# Shaping a minibinder against a DUF3006 protein

The target is a DUF3006 domain-containing protein from Eubacteriales.

Target sequence: MNPNEGFVEEIRETGATVVRLDRSRFVIARSALPDQARVGDFITQTNQKTFQIDPERTEKRRQELRRMTDSCMQ

Starting binder: SEEKKEILREGLKEIDRLAESAERIAKNKGKEEKIREIRAIADFYKEDILFAYIESESESPEELRRKIQKIRDKLEEKLEEIISQ

Co-folded model of the target and the binder:
């Protein structure tokens, strides 16, 4: 598992909290986060100090969560 | 177990209720930009509930219920924070 990627959980003036697929968390500087990033976006490291949004993985996760919750409701 | 599935279903429904209520409040306050954030955060908490259920194999239904209640309470606090800015 890539340790430098995950879903944005919280964005503050000082930094952003990111949740990895194994549910561990790490913090990145606000400057490392793309300006358009939002809570819920999947981000992955592009170089030592920057991240970018992966829209496909962002949407894939939303669809998988919806499928799993719908299955539980039946 | 069947009891744990029912606890899971009720927990997920409660997350939906909290999110829907927060969205209505945000809309009423003219903070419609918060709606996307509210939905995204609710999804995180649904995922937490799902993982609590998956990890509950060796736990009692009461223990699962307690964990889900804590997750639900944390979401409620977070949503109040988002709405209030």
């Amino acid at each position: 598992m890539n340790p430098n990627e995950g879903f944005v959980e919280e964005i503050r003036e000082t930094g952003a909290t990111v949740v990895r697929l194994d549910r561990s968390r790490f913090v990145i500087a606000r400057s490392a986060l793309p300006d358009q990033a939002r809570v819920g976006d999947f981000i992955t490291q592009t170089n030592q100090k920057t991240f970018q949004i992966d829209p496909e993985r962002t949407e894939k996760r939303r669809q998988e969560l919806r499928r799993m919750t719908d299955s539980c409701m039946q | 177990s069947e009891e744990k599935k029912e606890i899971l279903r009720e927990g997920l429904k409660e997350i939906d209720r909290l999110a829907e209520s927060a969205e209505r409040i945000a809309k009423n306050k003219g903070k419609e930009e918060k709606i996307r954030e509210i939905r995204a955060i609710a999804d995180f908490y649904k995922e937490d509930i799902l993982f609590a259920y998956i990890e509950s194999e060796s736990e009692s239904p009461e223990e699962l219920r307690r964990k889900i209640q804590k997750i639900r309470d944390k979401l409620e606090e977070k949503l109040e924070e988002i709405i209030s800015q």

All structures and outcomes here come from computational prediction, not from measurement.

## Helix 2 near target Arg23 and helix 1 near target Cys72

Step 1 makes F51Y+I54A in binder helix 2, where Phe51 rests against target Arg23 and Ile54 has no lasting target contact. The pair is predicted to stabilize the complex and becomes the incumbent, the design on which further mutations are made. Tyr51 stays against Arg23, which gains a salt bridge to binder Asp48, while binder Asp43 loses its bridge to target Arg62 and binder Phe44 leaves target Gly40. A more polar setting may suit Arg23, but neither mutation can be credited alone.

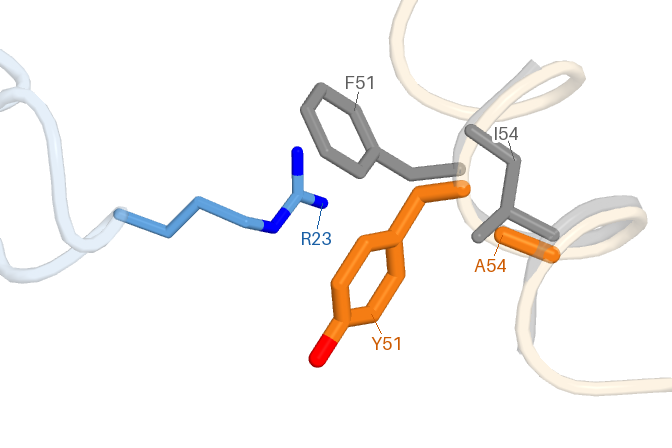
F51Y+I54A beside target Arg23, with old side chains in gray, new ones in orange and target residues in blue. The close-ups each come from a single predicted structure, whose polar contacts are dashed; the description keeps to bonds found in a majority of the models.

Step 2 tries R9K+D48S+Y51L. Arg9, in helix 1, lies against target Cys72 and Met73 and hydrogen-bonds to the Cys72 backbone; Asp48 and Tyr51 both engage target Arg23. Predicted affinity is much lower, and the binder cannot be placed reliably. Taking both a negative charge and an aromatic ring from Arg23 is a plausible cause.

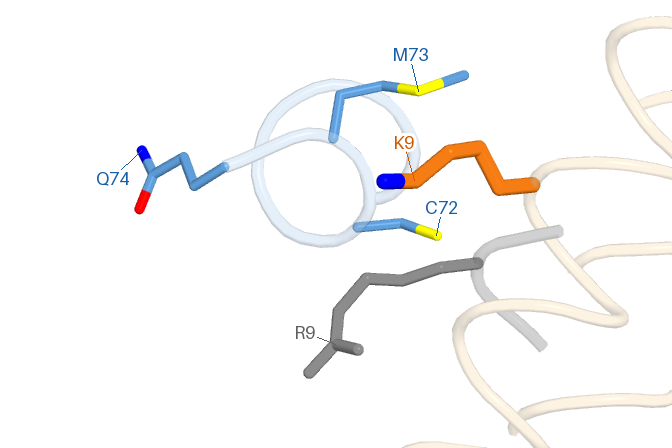
R9K near target Cys72, Met73 and Gln74.

Step 3 isolates R9K, beside target Cys72 and Met73. Predicted affinity is essentially unchanged, so the incumbent stays. Lysine, also long and positive, keeps arginine's contacts and adds a hydrogen bond to the backbone of target Gln74. This points to D48S, Y51L or both as the trouble in step 2.

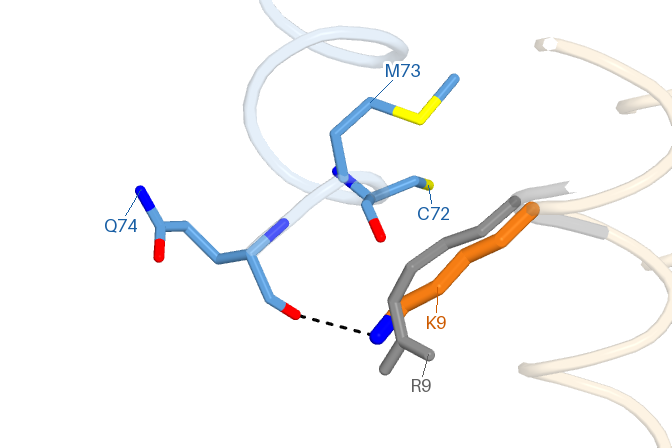
R9K with target Cys72, Met73 and Gln74.

## The target's strands and the neighboring helical surface

Step 4 introduces A40H+F44V in helix 2. Ala40 touches target Val39, while Phe44 nestles against the target's strand residues Phe7, Val8, Glu9 and Val19 and its helical Arg61. The change is predicted to destabilize the complex, leaving the binding geometry uncertain. Valine may be too short to replace the ring, or histidine too bulky beside Val39.

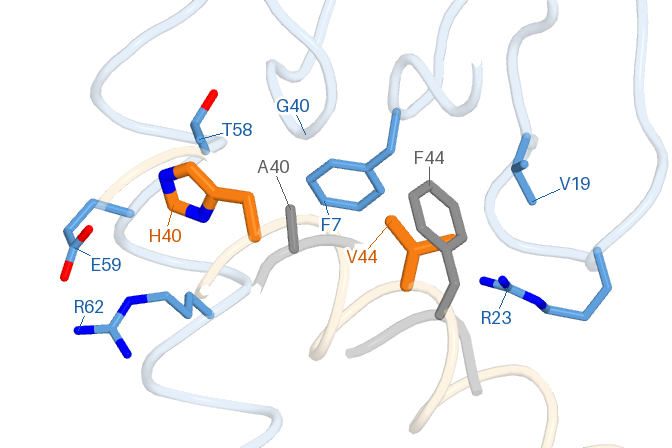
A40H+F44V amid target residues including Phe7, Val19 and Gly40.

Step 5, L12F, enlarges a helix 1 leucine that meets target Thr69, Cys72 and Met73. Predicted affinity is lower. No dependable arrangement emerges, but a rigid ring may fit this helical surface less well than leucine does.

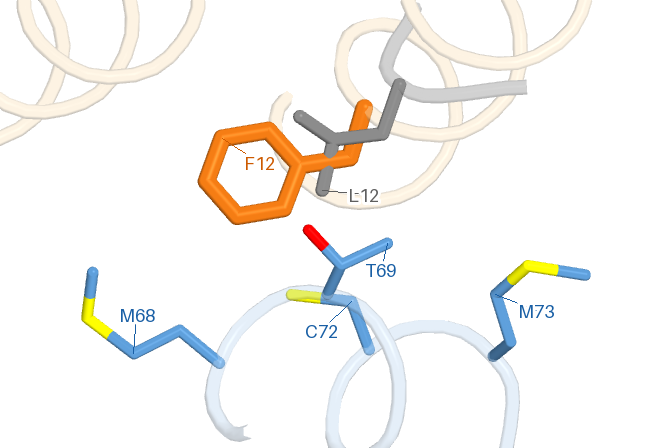
L12F beside target Met68, Thr69, Cys72 and Met73.

Step 6 combines F44Y+K46I, adding a hydroxyl to the ring on the target's strands and replacing a helix 2 lysine that grazes target Thr69. Together they are predicted to destabilize the complex. The new contacts are unresolved; burying a hydroxyl could be costly, though Ile46 may contribute.

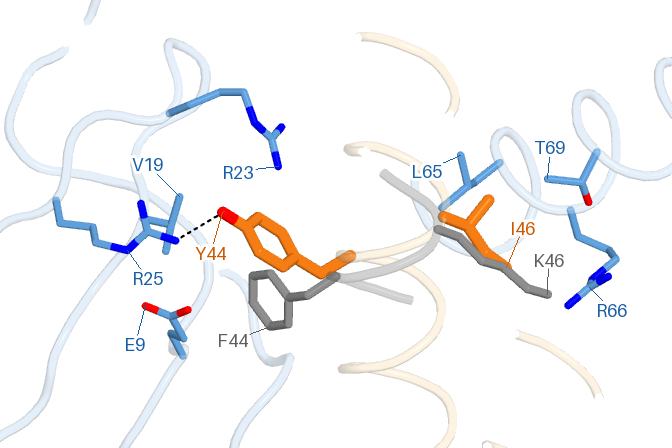
F44Y+K46I with target residues including Glu9, Val19, Leu65 and Thr69.

Step 7 makes F44Y+E47A+D48E. Along with the strand-facing Phe44, it alters Glu47, which pairs with target Arg61 and touches Leu65, and Asp48, which pairs with target Arg23. Predicted affinity falls sharply, with no trustworthy placement. Alanine cannot form a salt bridge and the longer glutamate may misalign one, perhaps compounding any cost of tyrosine.

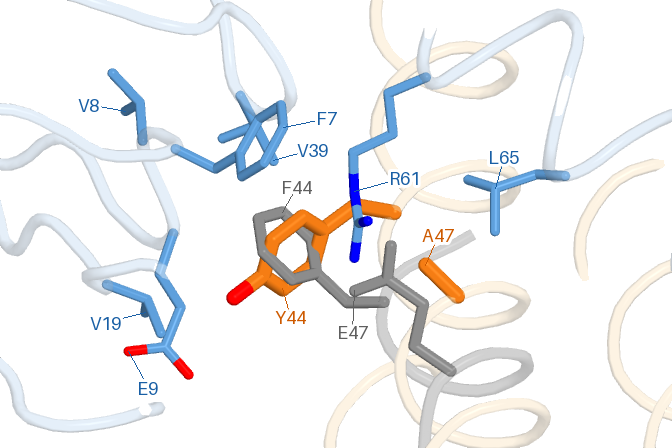
F44Y+E47A near target Phe7, Val19, Arg61 and Leu65.

Step 8 tests L8Y+F44N, changing the helix 1 leucine against target Cys72 and the ring on the strands. The variant is predicted to destabilize the complex severely, and its position is unclear. Small, polar asparagine probably forfeits the ring's nonpolar packing; the effect of Tyr8 cannot be separated.

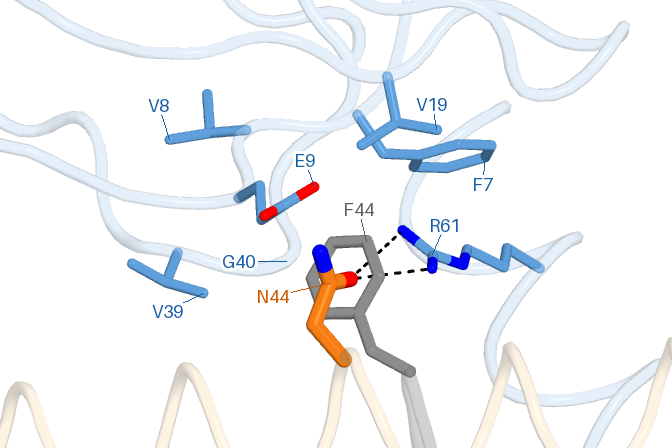
F44N among target Phe7, Val8, Glu9, Val19 and Arg61.

## The target's Arg38 loop and the surface around Met68

Step 9 applies R9K+R36P. Arg9 adjoins target Cys72 and Met73, while Arg36, in helix 2, bridges to target Asp41 but lies against the like-charged Arg38. Predicted affinity holds level, and the pair is not kept. Lys9 retains the packing and hydrogen-bonds to the backbone of target Gln74; Pro36 only brushes Arg38. Relief of repulsion may offset the lost bridge.

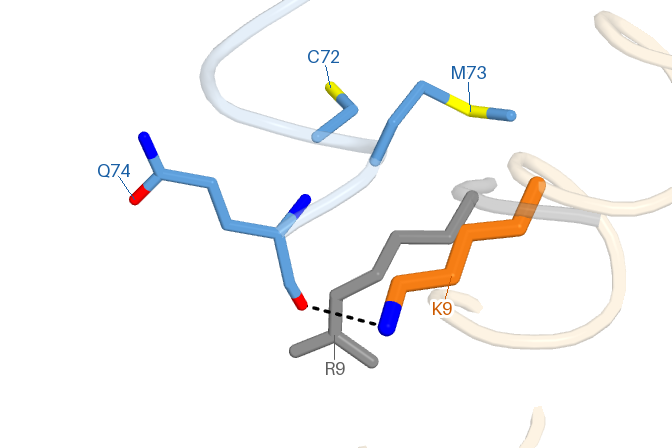
R9K alongside target Cys72, Met73 and Gln74.

Step 10 brings R9L+D16E+F44H. Arg9 bonds to the backbone of target Cys72, Asp16 in helix 1 skims target Met73, and Phe44 covers the strands. The result is lower predicted affinity and an ill-defined complex. Leucine's side chain cannot donate a hydrogen bond, and histidine is smaller and more polar than phenylalanine; either could matter.

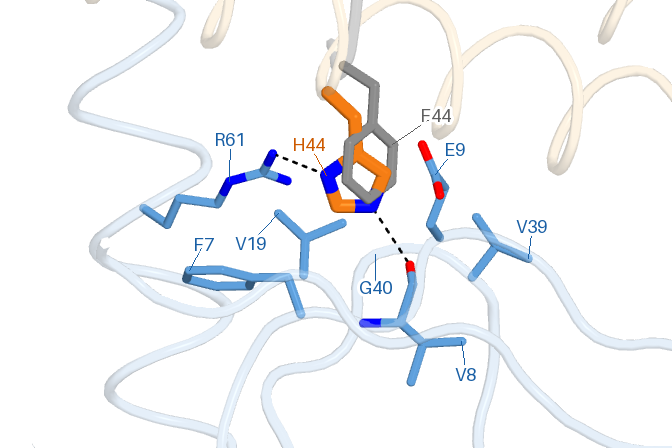
F44H near target Phe7, Val8, Glu9, Val19 and Arg61.

Step 11, L50F, replaces a helix 2 leucine that leans on target Met68. This mutation is predicted to stabilize the complex greatly, and the variant becomes the incumbent. Phe50 reaches target Leu65 as well as Met68, and binder Arg36 gains a hydrogen bond to the backbone of target Val39. The broader ring probably covers this nonpolar patch more fully, and methionine is a good partner for aromatic rings.

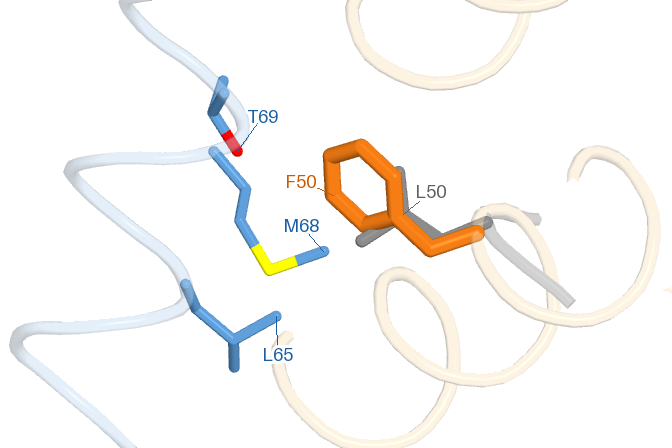
L50F beside target Leu65, Met68 and Thr69.

Step 12 places R9K+D16L+R17E in helix 1. Arg9 still engages target Cys72 and Met73, whereas Asp16 and Arg17 have no persistent partner on the target. Predicted affinity is higher, and all three mutations are carried forward. Lys9 keeps only its packing against Cys72, Leu16 lightly meets target Thr69, and binder Leu12 loses Met73. These contacts do not explain the gain, although leucine favors a helix more than aspartate does.

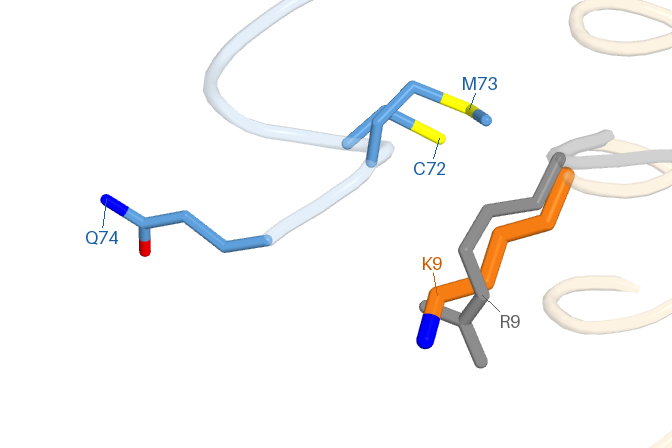
R9K next to target Cys72, Met73 and Gln74.

## The center of the interface and its outskirts

Step 13 makes I83L in helix 3, at a position with no regular target contact. Predicted affinity scarcely moves, and the incumbent remains. Leu83 also stays clear of the target, as expected for so conservative a swap.

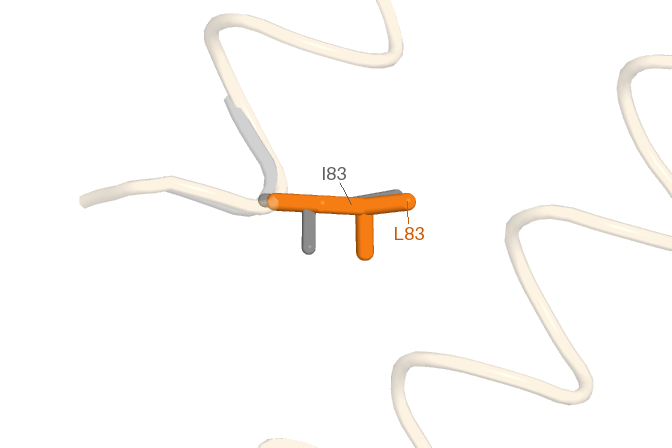
I83L, with no target residue near enough to show.

Step 14 tries K13R+F44E+Y51F. Lys13, in helix 1, touches target Met73, Phe44 sits on the strands, and Tyr51 flanks target Arg23. The set is predicted to destabilize the complex strongly. No reliable contacts can be read, but Glu44 would put a negative charge on a largely nonpolar patch, close to target Glu9.

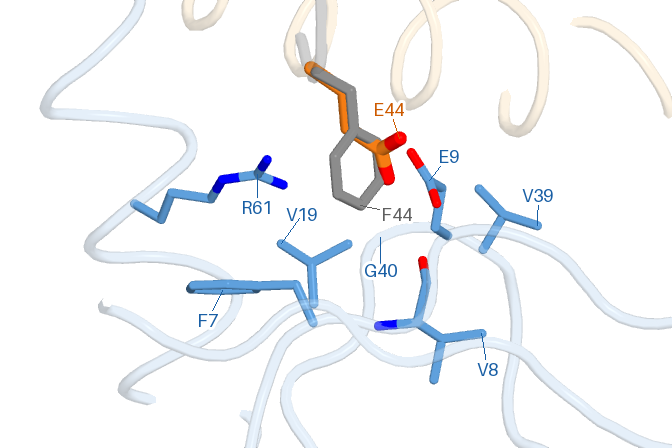
F44E, overlaid on the earlier design's pose, near target Phe7, Glu9, Val19 and Arg61.

Step 15 introduces R36V+D43Y+F50Y along helix 2. Arg36 contacts target Arg38, Val39 and Asp41, Asp43 meets target Leu65, and Phe50 lies on target Met68. Predicted affinity is far lower, and the docking is uncertain. Lost polar bonds at 36, crowding at 43 or an awkward hydroxyl at 50 could each contribute.

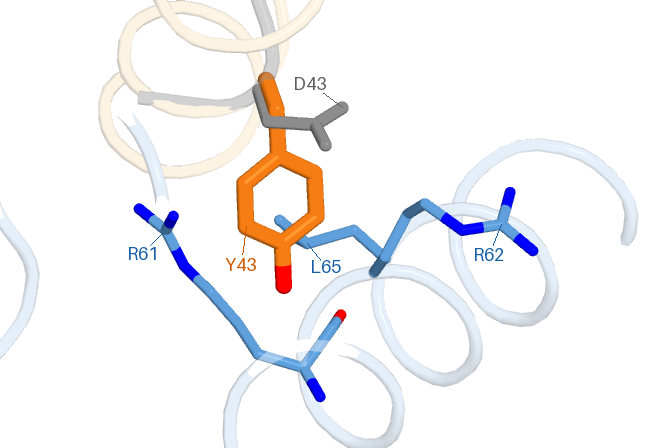
D43Y, overlaid on the earlier design's pose, beside target Arg61, Arg62 and Leu65.

Step 16, I15L+E57D, alters a helix 1 residue and a loop residue, neither in sustained contact with the target. Predicted affinity is about the same, so neither is adopted. The replacements keep similar chemistry and remain outside the interface.

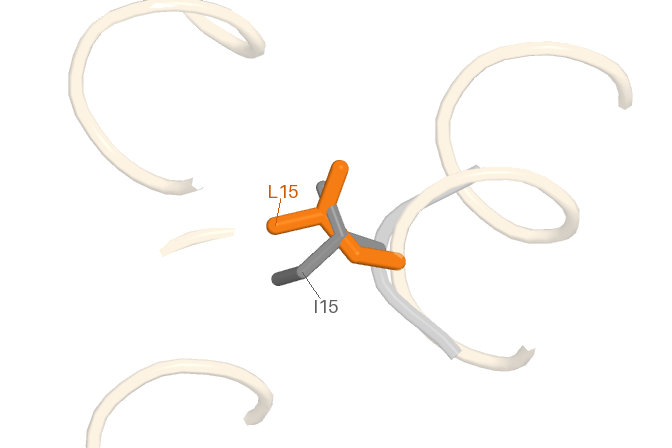
I15L, with no target residue within drawing range.

Step 17, A19L+S58G, again changes helix 1 and loop positions that lack target partners. The pair has little effect on predicted affinity, and the incumbent stands. Neither the larger leucine nor the flexible glycine gains a contact, which probably explains the indifference.

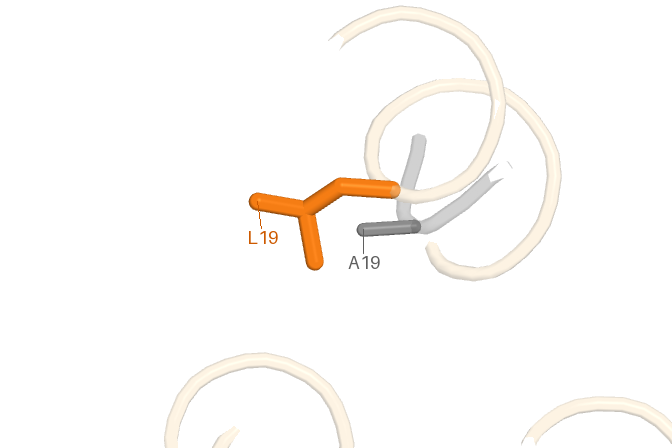
A19L, with no target residue close by.

Step 18 combines I41E+D43Y+F44Y in helix 2, where Ile41 meets target Val39, Asp43 meets target Leu65 and Phe44 covers the strands. Predicted affinity drops steeply, and no clear binding mode remains. A charge beside Val39 and extra bulk at 43 and 44 may all disturb the fit, though their shares are unknown.

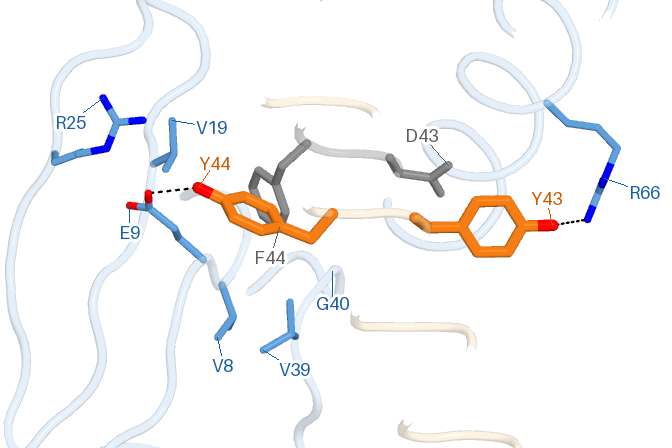
D43Y+F44Y with target residues including Val8, Glu9, Val19 and Val39.

Step 19 makes F44N alone, removing the ring that contacts target Phe7, Val8, Glu9, Val19 and Arg61. It is predicted to destabilize the complex greatly. Asn44 hydrogen-bonds to target Arg61 and the Val8 backbone, and its own backbone bonds to target Arg23. Binder Glu47 now pairs with Arg23, and binder Glu37 meets target Val39, suggesting a shifted helix. The new polar bonds apparently cannot repay the lost nonpolar packing.

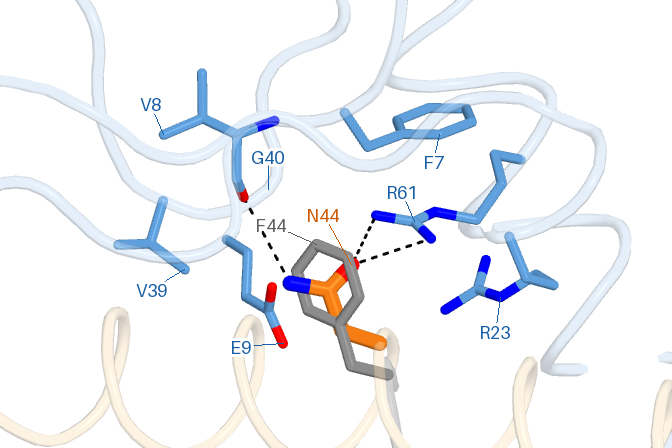
F44N among target residues including Phe7, Val8, Arg23 and Arg61.

## The interface as a whole

The best design is the incumbent from step 12, carrying R9K+D16L+R17E+L50F+F51Y+I54A. Its predicted affinity is much higher than that of the starting binder, and its interface is modelled with confidence.

Final binder: SEEKKEILKEGLKEILELAESAERIAKNKGKEEKIREIRAIADFYKEDIFYAYAESESESPEELRRKIQKIRDKLEEKLEEIISQ

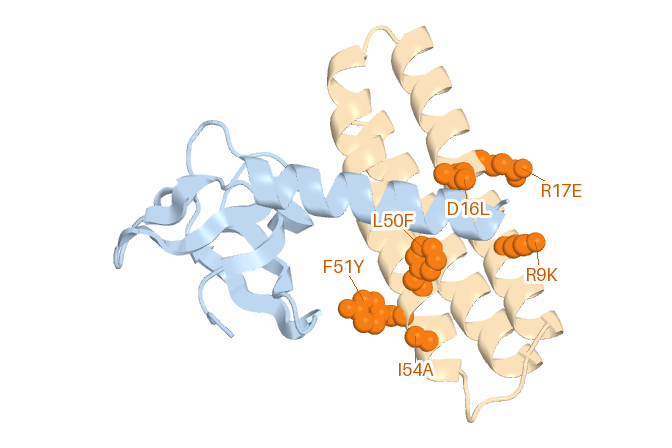
The final complex, with the target in pale blue, the binder in pale orange and side chains that differ from the start as orange spheres.

The predictions favor a binder whose helix 2 presents phenylalanine at 44, against the target's strands, and at 50, against target Met68. Single mutations support both choices. Every variant with valine, tyrosine, histidine, asparagine or glutamate at 44 has lower predicted affinity, although only asparagine is tested alone.

Around these rings, the favored design meets the target's arginines with acids: Glu47 for Arg61, and Asp48, accompanied by aromatic Tyr51, for Arg23. It keeps small Ala40 and nonpolar Ile41 against target Val39, and compact Asp43 beside target Leu65. Evidence for these positions comes from combined mutations and is less direct. Binder Lys78 bridges to target Glu10 but is never varied.

On helix 1, the predictions favor keeping Leu8 and Leu12 against target Cys72, with either lysine or arginine at 9. They argue against shrinking Phe44 or making it polar, placing phenylalanine at 12, and stripping target Arg23 or Arg61 of their partners.